Designing a nanobody against the loops of CPXM1

How does a binder grip a surface that is at once oily and charged? The site considered here, on human probable carboxypeptidase X1 (CPXM1), is built from loops that mix aromatic and aliphatic side chains with aspartates and arginines. A partner must cover nonpolar surface without stranding the polar groups that it cuts off from water.

Target sequence: TGCPPLGLESLRVSDSRLEASSSQSFGLGPHRGRLNIQSGLEDGDLYDGAWCAEEQDADPWFQVDAGHPTRFSGVITQGRNSVWRYDWVTSYKVQFSNDSRTWWGSRNHSSGMDAVFPANSDPETPVLNLLPEPQVARFIRLLPQTWLQGGAPCLRAEILAC

Starting nanobody (VHH): EVQLLESGGGEVQPGGSLRLSCAASGFTFSSYAISWYRQAPGKQREWVSTIYSGGKTNYAESVKGRFTISRDNAKNTLYLQMSSLRAEDTAVYYCARHGFTKGSAFDYWGQGTLVTVKP

In silico complex, binder last:
Amino acid sequence: TGCPPLGLESLRVSDSRLEASSSQSFGLGPHRGRLNIQSGLEDGDLYDGAWCAEEQDADPWFQVDAGHPTRFSGVITQGRNSVWRYDWVTSYKVQFSNDSRTWWGSRNHSSGMDAVFPANSDPETPVLNLLPEPQVARFIRLLPQTWLQGGAPCLRAEILAC
Amino acid sequence: EVQLLESGGGEVQPGGSLRLSCAASGFTFSSYAISWYRQAPGKQREWVSTIYSGGKTNYAESVKGRFTISRDNAKNTLYLQMSSLRAEDTAVYYCARHGFTKGSAFDYWGQGTLVTVKP
């Protein structure tokens, strides 16, 4: 029934295909936004345990370039795996594009409005959201809408695609 | 406003024990790693111990086996249980909240509490 993982966790999707609106630091960049990635244990290493947008980022997004037209069917998210501080996104929207310039959203068919997906409530437990309808596109964005009070939008992700 | 307030310092004989407290307010305490540091007169601040948001702990070699860090997230309080105290443990003890990024400078410090171990 399921489309397989696109390959964020497995590294089939290379770091160069991951982009974000902003990052708090290099060690919290989009290359760290991979499902099940683990924070490094040493102070000062560049291997934190999620992507985190800057606090001032008014429109945070995390983007994956599949490299070719791809049928996206679902998203799995986790919070930040870090020894320093726990953070997580609690809801997000999803957008798609063929050229990374013009974007359209995943829609809630009942309301006609953009779908808002419930996300995480702890740093580790993965949460699966199936898209209401699969979408064929090259690029997919996750757009955090809400996150841990007093924290920042942080996530790790995997994309399901056929 | 973020605040950290240490208490529990005092004079103690060698071999004695003290328990320090750090009361935190103004932030989501359970989400942060918090550390104890100390500074003896004329010396640089020295890391003592860290308790991470997930409950893992780490200690400076000089205090392993003698000091225990703990936290009570319901009371927003960090503790340092010190035992087998030595003269070289004399210092002002500070609690500090770690910044957002690993290895970053601490973004908030308490005012400190003095521990004196009699010679």
């Amino acid at each position: 029934t399921g489309c397989p993982p696109l390959g964020l966790e497995s590294l089939r999707v290379s770091d160069s295909r991951l982009e974000a609106s902003s990052s708090q630091s290099f060690g919290l960049g989009p290359h760290r936004g991979r499902l099940n990635i683990q924070s490094g244990l040493e102070d000062g290493d560049l291997y934190d345990g999620a992507w985190c947008a800057e606090e001032q980022d008014a429109d945070p997004w995390f983007q994956v370039d599949a490299g070719h037209p791809t049928r996206f069917s679902g998203v799995i998210t986790q919070g930040r795996n870090s020894v320093w501080r726990y953070d997580w996104v609690t809801s997000y929207k999803v957008q798609f594009s063929n050229d990374s310039r013009t974007w359209w959203g995943s829609r809630n068919h009942s309301s006609g409005m953009d779908a808002v997906f419930p996300a995480n409530s702890d740093p580790e437990t993965p949460v699966l959201n199936l898209l209401p309808e699969p979408q064929v596109a090259r690029f997919i964005r996750l757009l955090p809408q809400t996150w841990l009070q007093g924290g920042a939008p942080c996530l790790r992700a995997e994309i399901l695609a056929c | 406003e973020v605040q950290l307030l240490e208490s529990g310092g005092g004079e103690v004989q060698p071999g004695g024990s003290l328990r320090l407290s750090c009361a935190a307010s103004g932030f989501t305490f359970s989400s942060y790693a918090i550390s104890w540091y100390r500074q003896a007169p004329g010396k640089q601040r020295e890391w003592v111990s860290t308790i991470y948001s997930g409950g893992k702990t780490n200690y400076a070699e000089s205090v392993k086996g003698r000091f225990t860090i703990s936290r009570d997230n319901a009371k927003n309080t960090l503790y340092l249980q010190m035992s087998s105290l030595r003269a070289e443990d004399t210092a002002v003890y500070y609690c500090a909240r770690h910044g957002f990024t690993k290895g970053s400078a601490f973004d908030y410090w308490g005012q400190g509490t003095l521990v004196t171990v009699k010679p």

Residues are numbered sequentially along each chain, not by an antibody scheme, and CDR1, CDR2 and CDR3 are the nanobody's binding loops. All structures and binding effects here, however plausible, are computed rather than measured. The starting nanobody cannot be placed reliably on the target, and it serves as the first best design so far.

Trial 1. Q: What happens to predicted binding if we change the binder's Ser31 to Gln, Tyr52 to Leu, Lys102 to Ser and Gly103 to Tyr? A: Nothing really; it stays equally poor. The edits span all three CDRs, yet neither version settles into a credible position, so there are no contacts to interpret. The starting design stays.

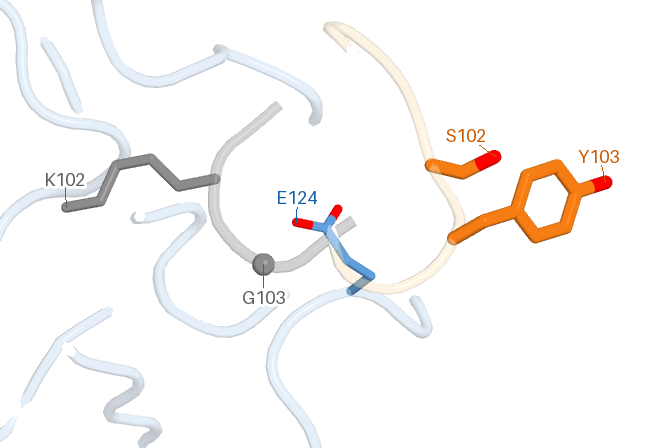
Lys102 to Ser and Gly103 to Tyr near target Glu124, with the old binder laid onto the new pose, old side chains in gray, new ones in orange and the target in blue. These views use one predicted model apiece and draw its polar contacts as dashes; the text goes by what most predictions agree on, which may be fewer bonds.

Trial 2. Q: Is the Lys102 to Arg variant predicted to be a stronger or weaker binder than the best design so far? A: Neither; it is just as poor. Arginine keeps this CDR3 position positive and offers more hydrogen-bond donors, but the binder's placement remains uncertain. The edit is dropped.

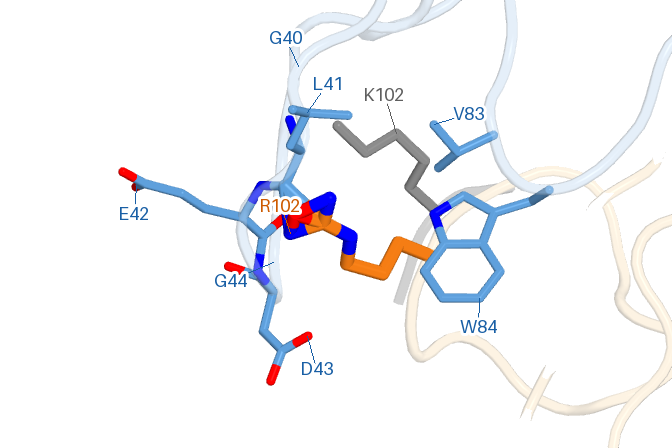
Lys102 to Arg, with target Leu41, Glu42, Asp43, Val83 and Trp84.

Trial 3. Q: Will Phe100 to Ser, Lys102 to Gly, Gly103 to Ser and Ser104 to Tyr let the binder engage the target more strongly? A: Yes, more strongly, according to the prediction. CDR3 loses a positive charge, and its aromatic ring and a flexible glycine change position. There is still no dependable pose, so contacts cannot explain the gain. All four edits carry forward.

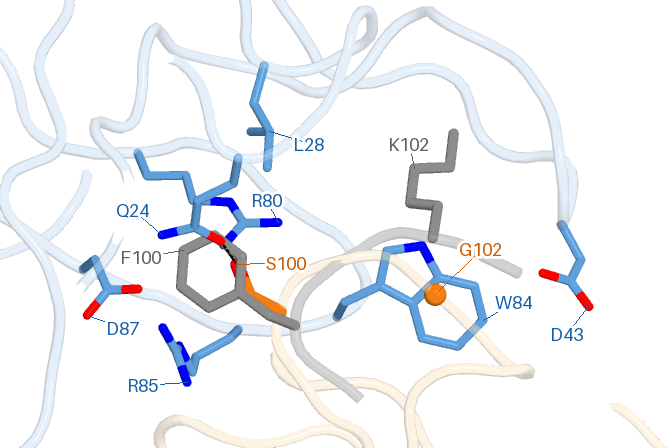
Phe100 to Ser and Lys102 to Gly, with target Gln24, Asp43, Arg80, Trp84 and Arg85.

Trial 4. Q: How does predicted affinity change with Ser53 to Thr, Ser103 to Gly and Tyr104 to Trp? A: It holds about steady, although a defined pose now appears. In CDR2, Thr53 hydrogen-bonds to the backbone of target Ser82 and Val83 and lies against the stretch from Val83 to Tyr86. In CDR3, Gly103 and Trp104 make backbone hydrogen bonds to target Asp43, and Trp104 also meets target Trp84. These contacts do not explain the lack of gain, and the edits are set aside.

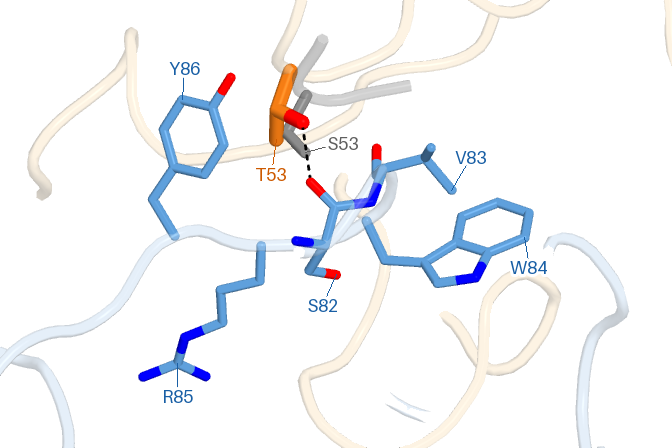
Ser53 to Thr, with target Ser82 through Tyr86.

Trial 5. Q: What happens to predicted binding if we go with Thr101 to Lys and Ser103 to Asp? A: It gets weaker. Two small, neutral CDR3 side chains become charged, and charges are costly to bury without partners. With no trustworthy placement before or after, that explanation is only a guess. Neither edit is kept.

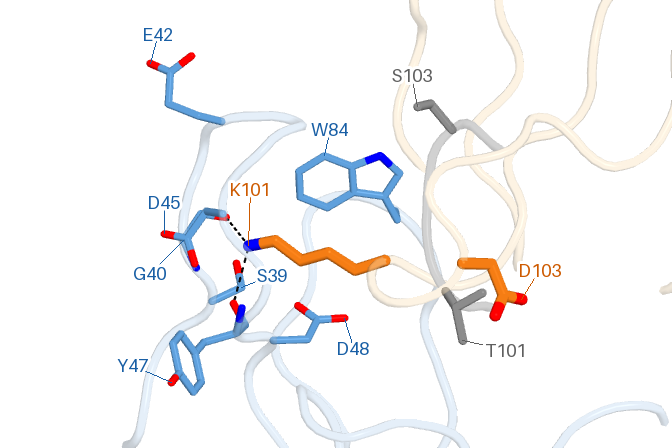
Thr101 to Lys and Ser103 to Asp, with target Glu42, Asp45, Tyr47, Asp48 and Trp84.

Trial 6. Q: With Ser100 to Lys, Gly102 to Ser and Ser103 to Gly, is the binder expected to be stronger or weaker than the best design so far? A: Weaker. CDR3 gains a positive charge and its glycine moves along one place. Neither version docks convincingly, so the cause stays open, and the trial 3 design stands.

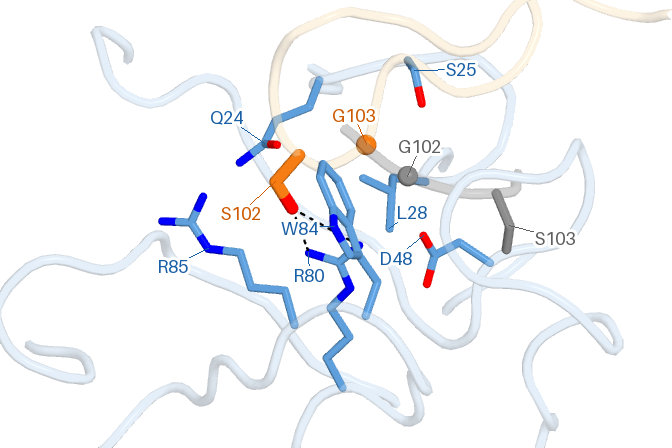
Ser103 to Gly and Gly102 to Ser, with the old binder laid onto the new pose beside target Gln24, Asp48, Arg80 and Trp84.

Trial 7. Q: Will Ser53 to Met and Ser100 to Tyr let the binder engage the target more strongly? A: Yes, predicted binding strengthens, and an uncertain placement becomes a defined one. Met53 rests against target Val83, Trp84, Arg85 and Tyr86, a stretch whose nonpolar surfaces suit its flexible, oily side chain. Tyr100 contacts target Gln24, Arg85, Asp87 and Ala152, hydrogen-bonds to Asp87 and makes a backbone hydrogen bond to Arg80. Either edit could be responsible, and both carry forward.

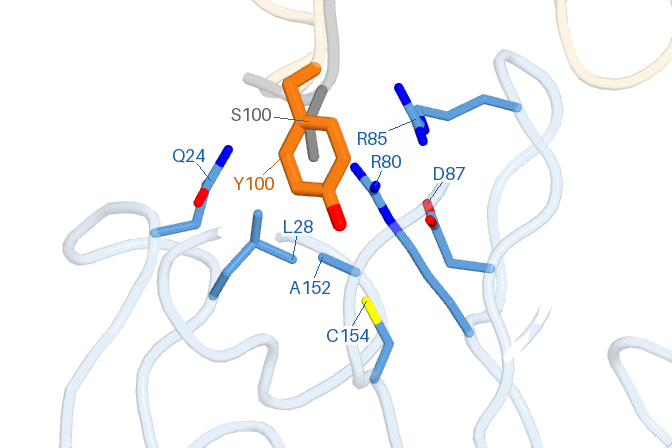
Ser100 to Tyr, with target Gln24, Arg80, Arg85, Asp87 and Ala152.

Trial 8. Q: How does predicted affinity respond to Ser30 to Leu, Gly54 to Ile and His98 to Tyr? A: It falls sharply, and the defined pose is lost. Beforehand, binder Ser30 and Gly54 only graze target Tyr86, while His98 in CDR3 sits against target Trp84. All three replacements are bulkier, so crowding is plausible, and losing glycine may also strain the CDR2 turn. No single edit can be blamed, and all are discarded.

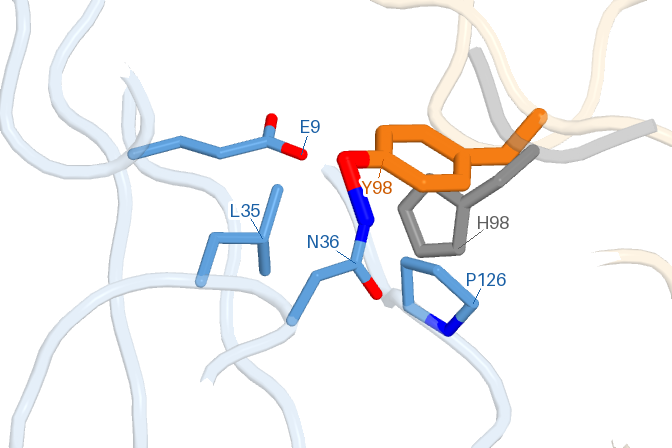
His98 to Tyr, with the old binder laid onto the new pose beside target Glu9, Leu35, Asn36 and Pro126.

Trial 9. Q: What happens to predicted binding with Met53 to Ser and Thr101 to Ser? A: It gets much weaker, and the binder no longer has a reliable position. Met53 covers target Val83 through Tyr86, whereas Thr101 only brushes target Ser25, Asp48 and Arg80. Serine's smaller packing surface at position 53 seems the likelier cause, though the edits are not tested separately. Both are dropped.

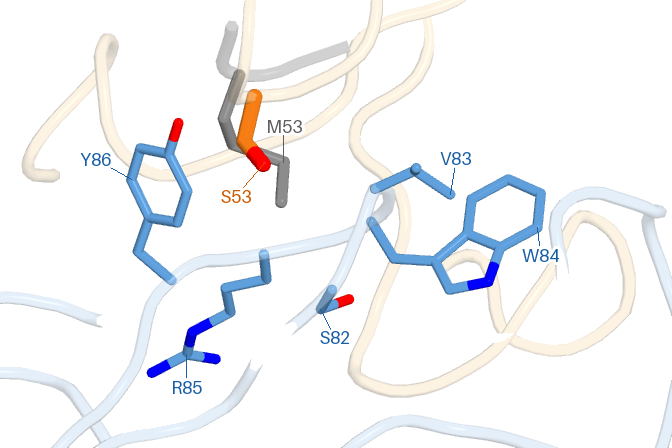
Met53 to Ser, with the old binder laid onto the new pose beside target Ser82 through Tyr86.

Trial 10. Q: Is the variant with Ser31 to His, Asn58 to Lys and Thr101 to Pro predicted to be stronger or weaker than the best design so far? A: Stronger. In CDR1, His31 keeps serine's backbone hydrogen bond with target Tyr86 and adds packing against Tyr86 and Leu148. In CDR2, Lys58 forms a salt bridge with target Asp43, where asparagine has no lasting contact. Pro101 replaces threonine's glancing touches by nestling against target Leu28, Leu46, Tyr47 and Asp48, and its ring may also stiffen CDR3. Each could contribute, and all three carry forward.

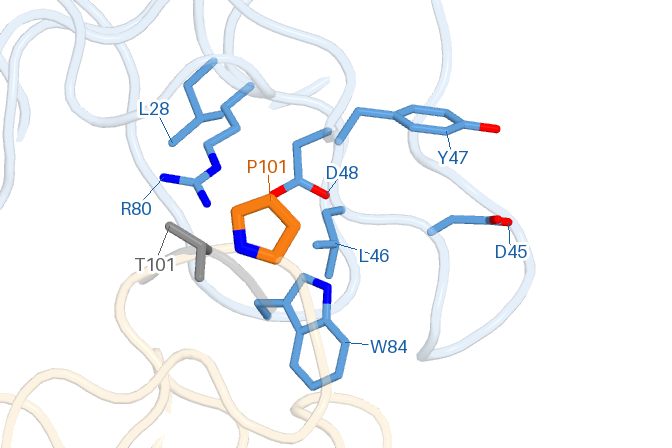
Thr101 to Pro, with target Leu28, Leu46, Tyr47 and Asp48.

Trial 11. Q: Will Gly99 to Asp let the binder engage the target more strongly? A: No, slightly less strongly in the prediction. Gly99 in CDR3 only skims the target, while Asp99 forms a salt bridge with target Arg85 and a backbone hydrogen bond to Arg80. But the pose shifts. Binder Tyr32 and Tyr100 gain contacts, while Tyr52 loses its packing against target Val83 and Trp84, and Lys58 loses its bridge to target Asp43. The losses apparently outweigh the gains, so glycine stays.

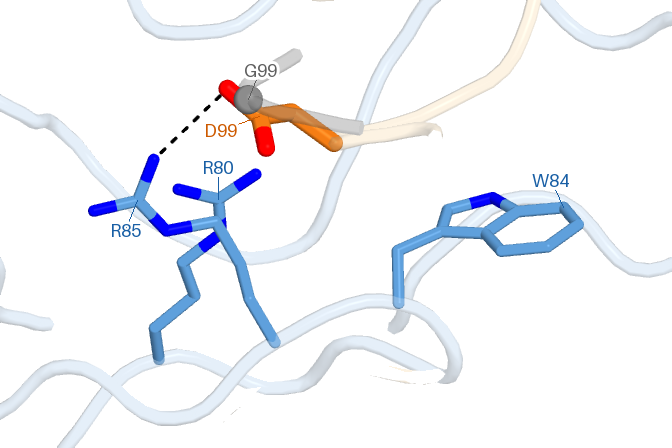
Gly99 to Asp, with target Arg80, Trp84 and Arg85.

Trial 12. Q: What change in predicted affinity results from Thr50 to Arg? A: It rises. Thr50 in CDR2 scarcely reaches target Trp84, whereas the longer arginine lies against that ring and forms a salt bridge with target Asp43. This lone edit earns the credit, probably because arginine's flat, positive tip and hydrocarbon stem suit an acid beside an aromatic ring. It carries forward.

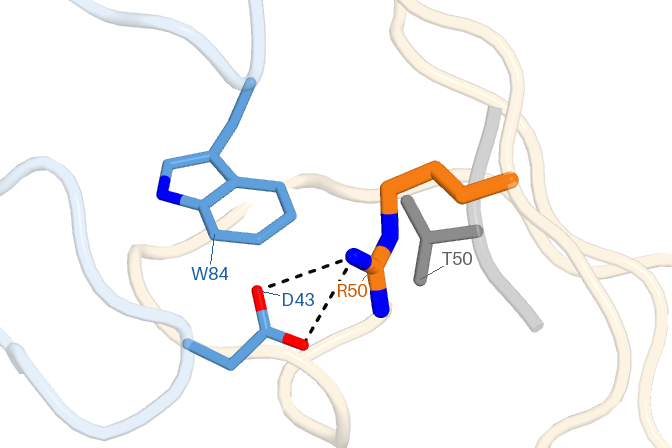
Thr50 to Arg, with target Asp43 and Trp84.

Trial 13. Q: What happens to predicted binding if we go with Met53 to Thr and Gly102 to Arg? A: It is roughly unchanged. Thr53 gives up methionine's packing against target Arg85 but adds hydrogen bonds to the backbone of Ser82 and Val83. Arg102, like the glycine it replaces, makes only marginal contact. Elsewhere, contacts are traded, with binder His31 exchanging target Leu148 for Trp88, for example. Gains and losses may cancel, and neither edit is kept.

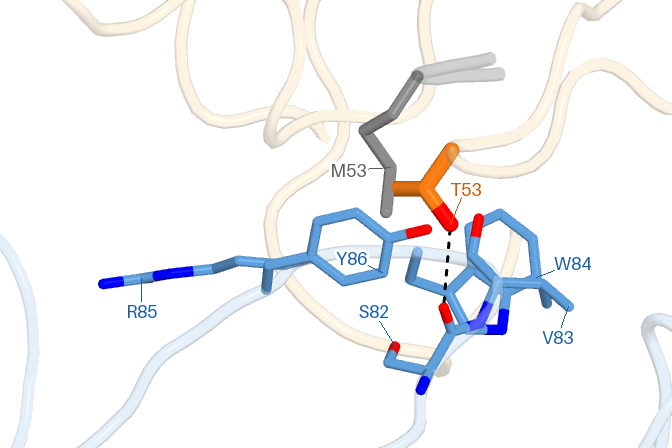
Met53 to Thr, with target Ser82 through Tyr86.

Trial 14. Q: Do Met53 to Thr and Gly99 to Asp give a stronger or weaker predicted binder than the best design so far? A: Neither; it is about on par. Thr53 again bonds to the target backbone. Asp99 replaces glycine's backbone hydrogen bond to target Arg85 with a salt bridge, and makes a backbone bond to Arg80. Binder Arg97 no longer sits close to the like-charged target Arg85, but Pro101 loses its packing against target Leu46 and Tyr47. Better charge pairing seems to be offset by lost packing, and the trial 12 design stands.

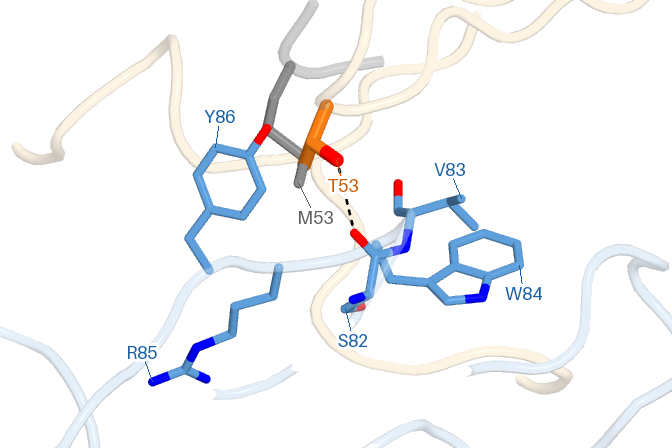
Met53 to Thr, beside target Ser82, Val83, Trp84, Arg85 and Tyr86.

Trial 15. Q: Will Ala33 to Trp let the binder engage the target more strongly? A: No, predicted binding is far weaker, and no dependable pose remains. Ala33 in CDR1 touches target Trp84 and shares a backbone-to-backbone hydrogen bond with it. Where the chains approach this closely, there is probably room for a methyl group but not for an indole ring. Alanine stays.

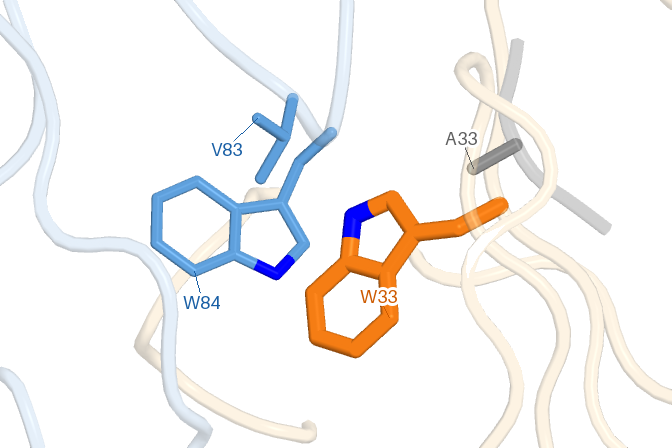
Ala33 to Trp, with target Val83 and Trp84.

Trial 16. Q: How does predicted affinity change with Met53 to Thr and Lys56 to Arg? A: It rises. Thr53 retains methionine's packing along target Val83 through Tyr86 and adds hydrogen bonds to the backbone of Ser82 and Val83. Also in CDR2, Arg56 hydrogen-bonds to the backbone of target Leu41, where lysine has no steady partner. Binder His31 gains contact with target Trp88, and Arg97 is no longer close to target Arg85. Since Thr53 brings no net gain in its other combinations, Arg56 or the pairing may be responsible, but neither edit is tested alone. Both are kept.

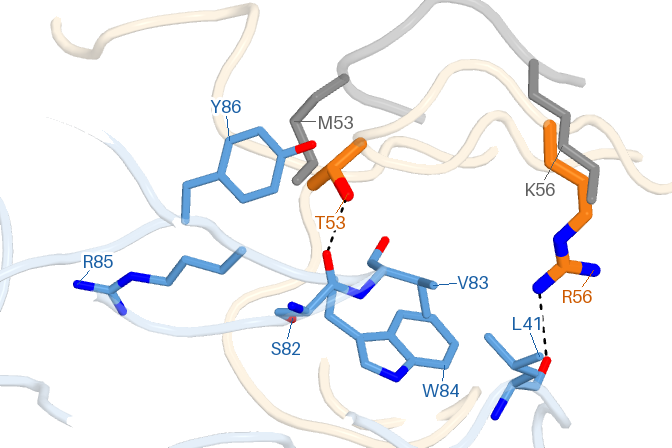
Met53 to Thr and Lys56 to Arg, with target Leu41 and Ser82 through Tyr86.

The best design overall comes from trial 16: EVQLLESGGGEVQPGGSLRLSCAASGFTFSHYAISWYRQAPGKQREWVSRIYTGGRTKYAESVKGRFTISRDNAKNTLYLQMSSLRAEDTAVYYCARHGYPGSYAFDYWGQGTLVTVKP

Relative to the start, it carries His31, Arg50, Thr53, Arg56, Lys58, Tyr100, Pro101, Gly102, Ser103 and Tyr104. It is predicted to bind far better, although confidence in its modelled interface is only moderate.

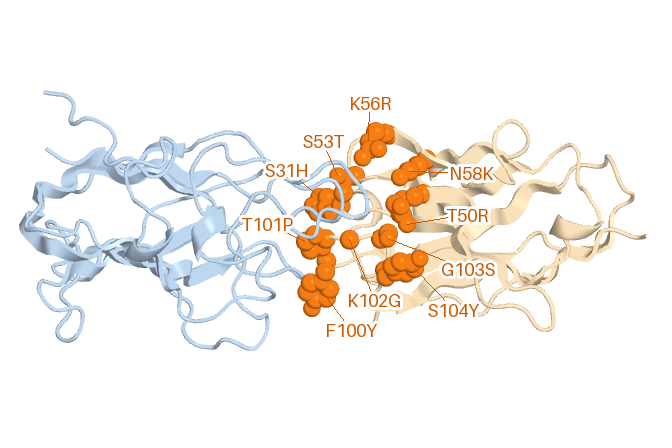
The whole final complex, with the target in pale blue, the binder in pale orange and side chains that differ from the start as orange spheres.

What, then, does this target want from a binder? The predictions favor a close fit along the target loop from Ser82 to Tyr86. Binder His31, Ala33 and Thr53 pair with its backbone, while Ala33, Arg50, Tyr52, Thr53 and His98 surround target Trp84. Position 33 appears to need a small side chain, and position 53 one with more packing surface than serine, such as methionine or threonine.

Around target Asp43, the predictions favor positive charges and hydrogen-bond donors: binder Arg50 most clearly, accompanied by Lys58, Tyr52 and the backbone of Ser103, with Arg56 reaching target Leu41. In CDR3, they favor designs with Tyr100 against target Gln24 and a compact, nonpolar Pro101 against target Leu28, Leu46 and Tyr47.

They disfavor tryptophan at binder position 33, enlarging positions 30, 54 and 98 together, and shrinking 53 and 101 together to serine. They also give no reward for aspartate at 99, whose salt bridge comes with a loss of packing elsewhere.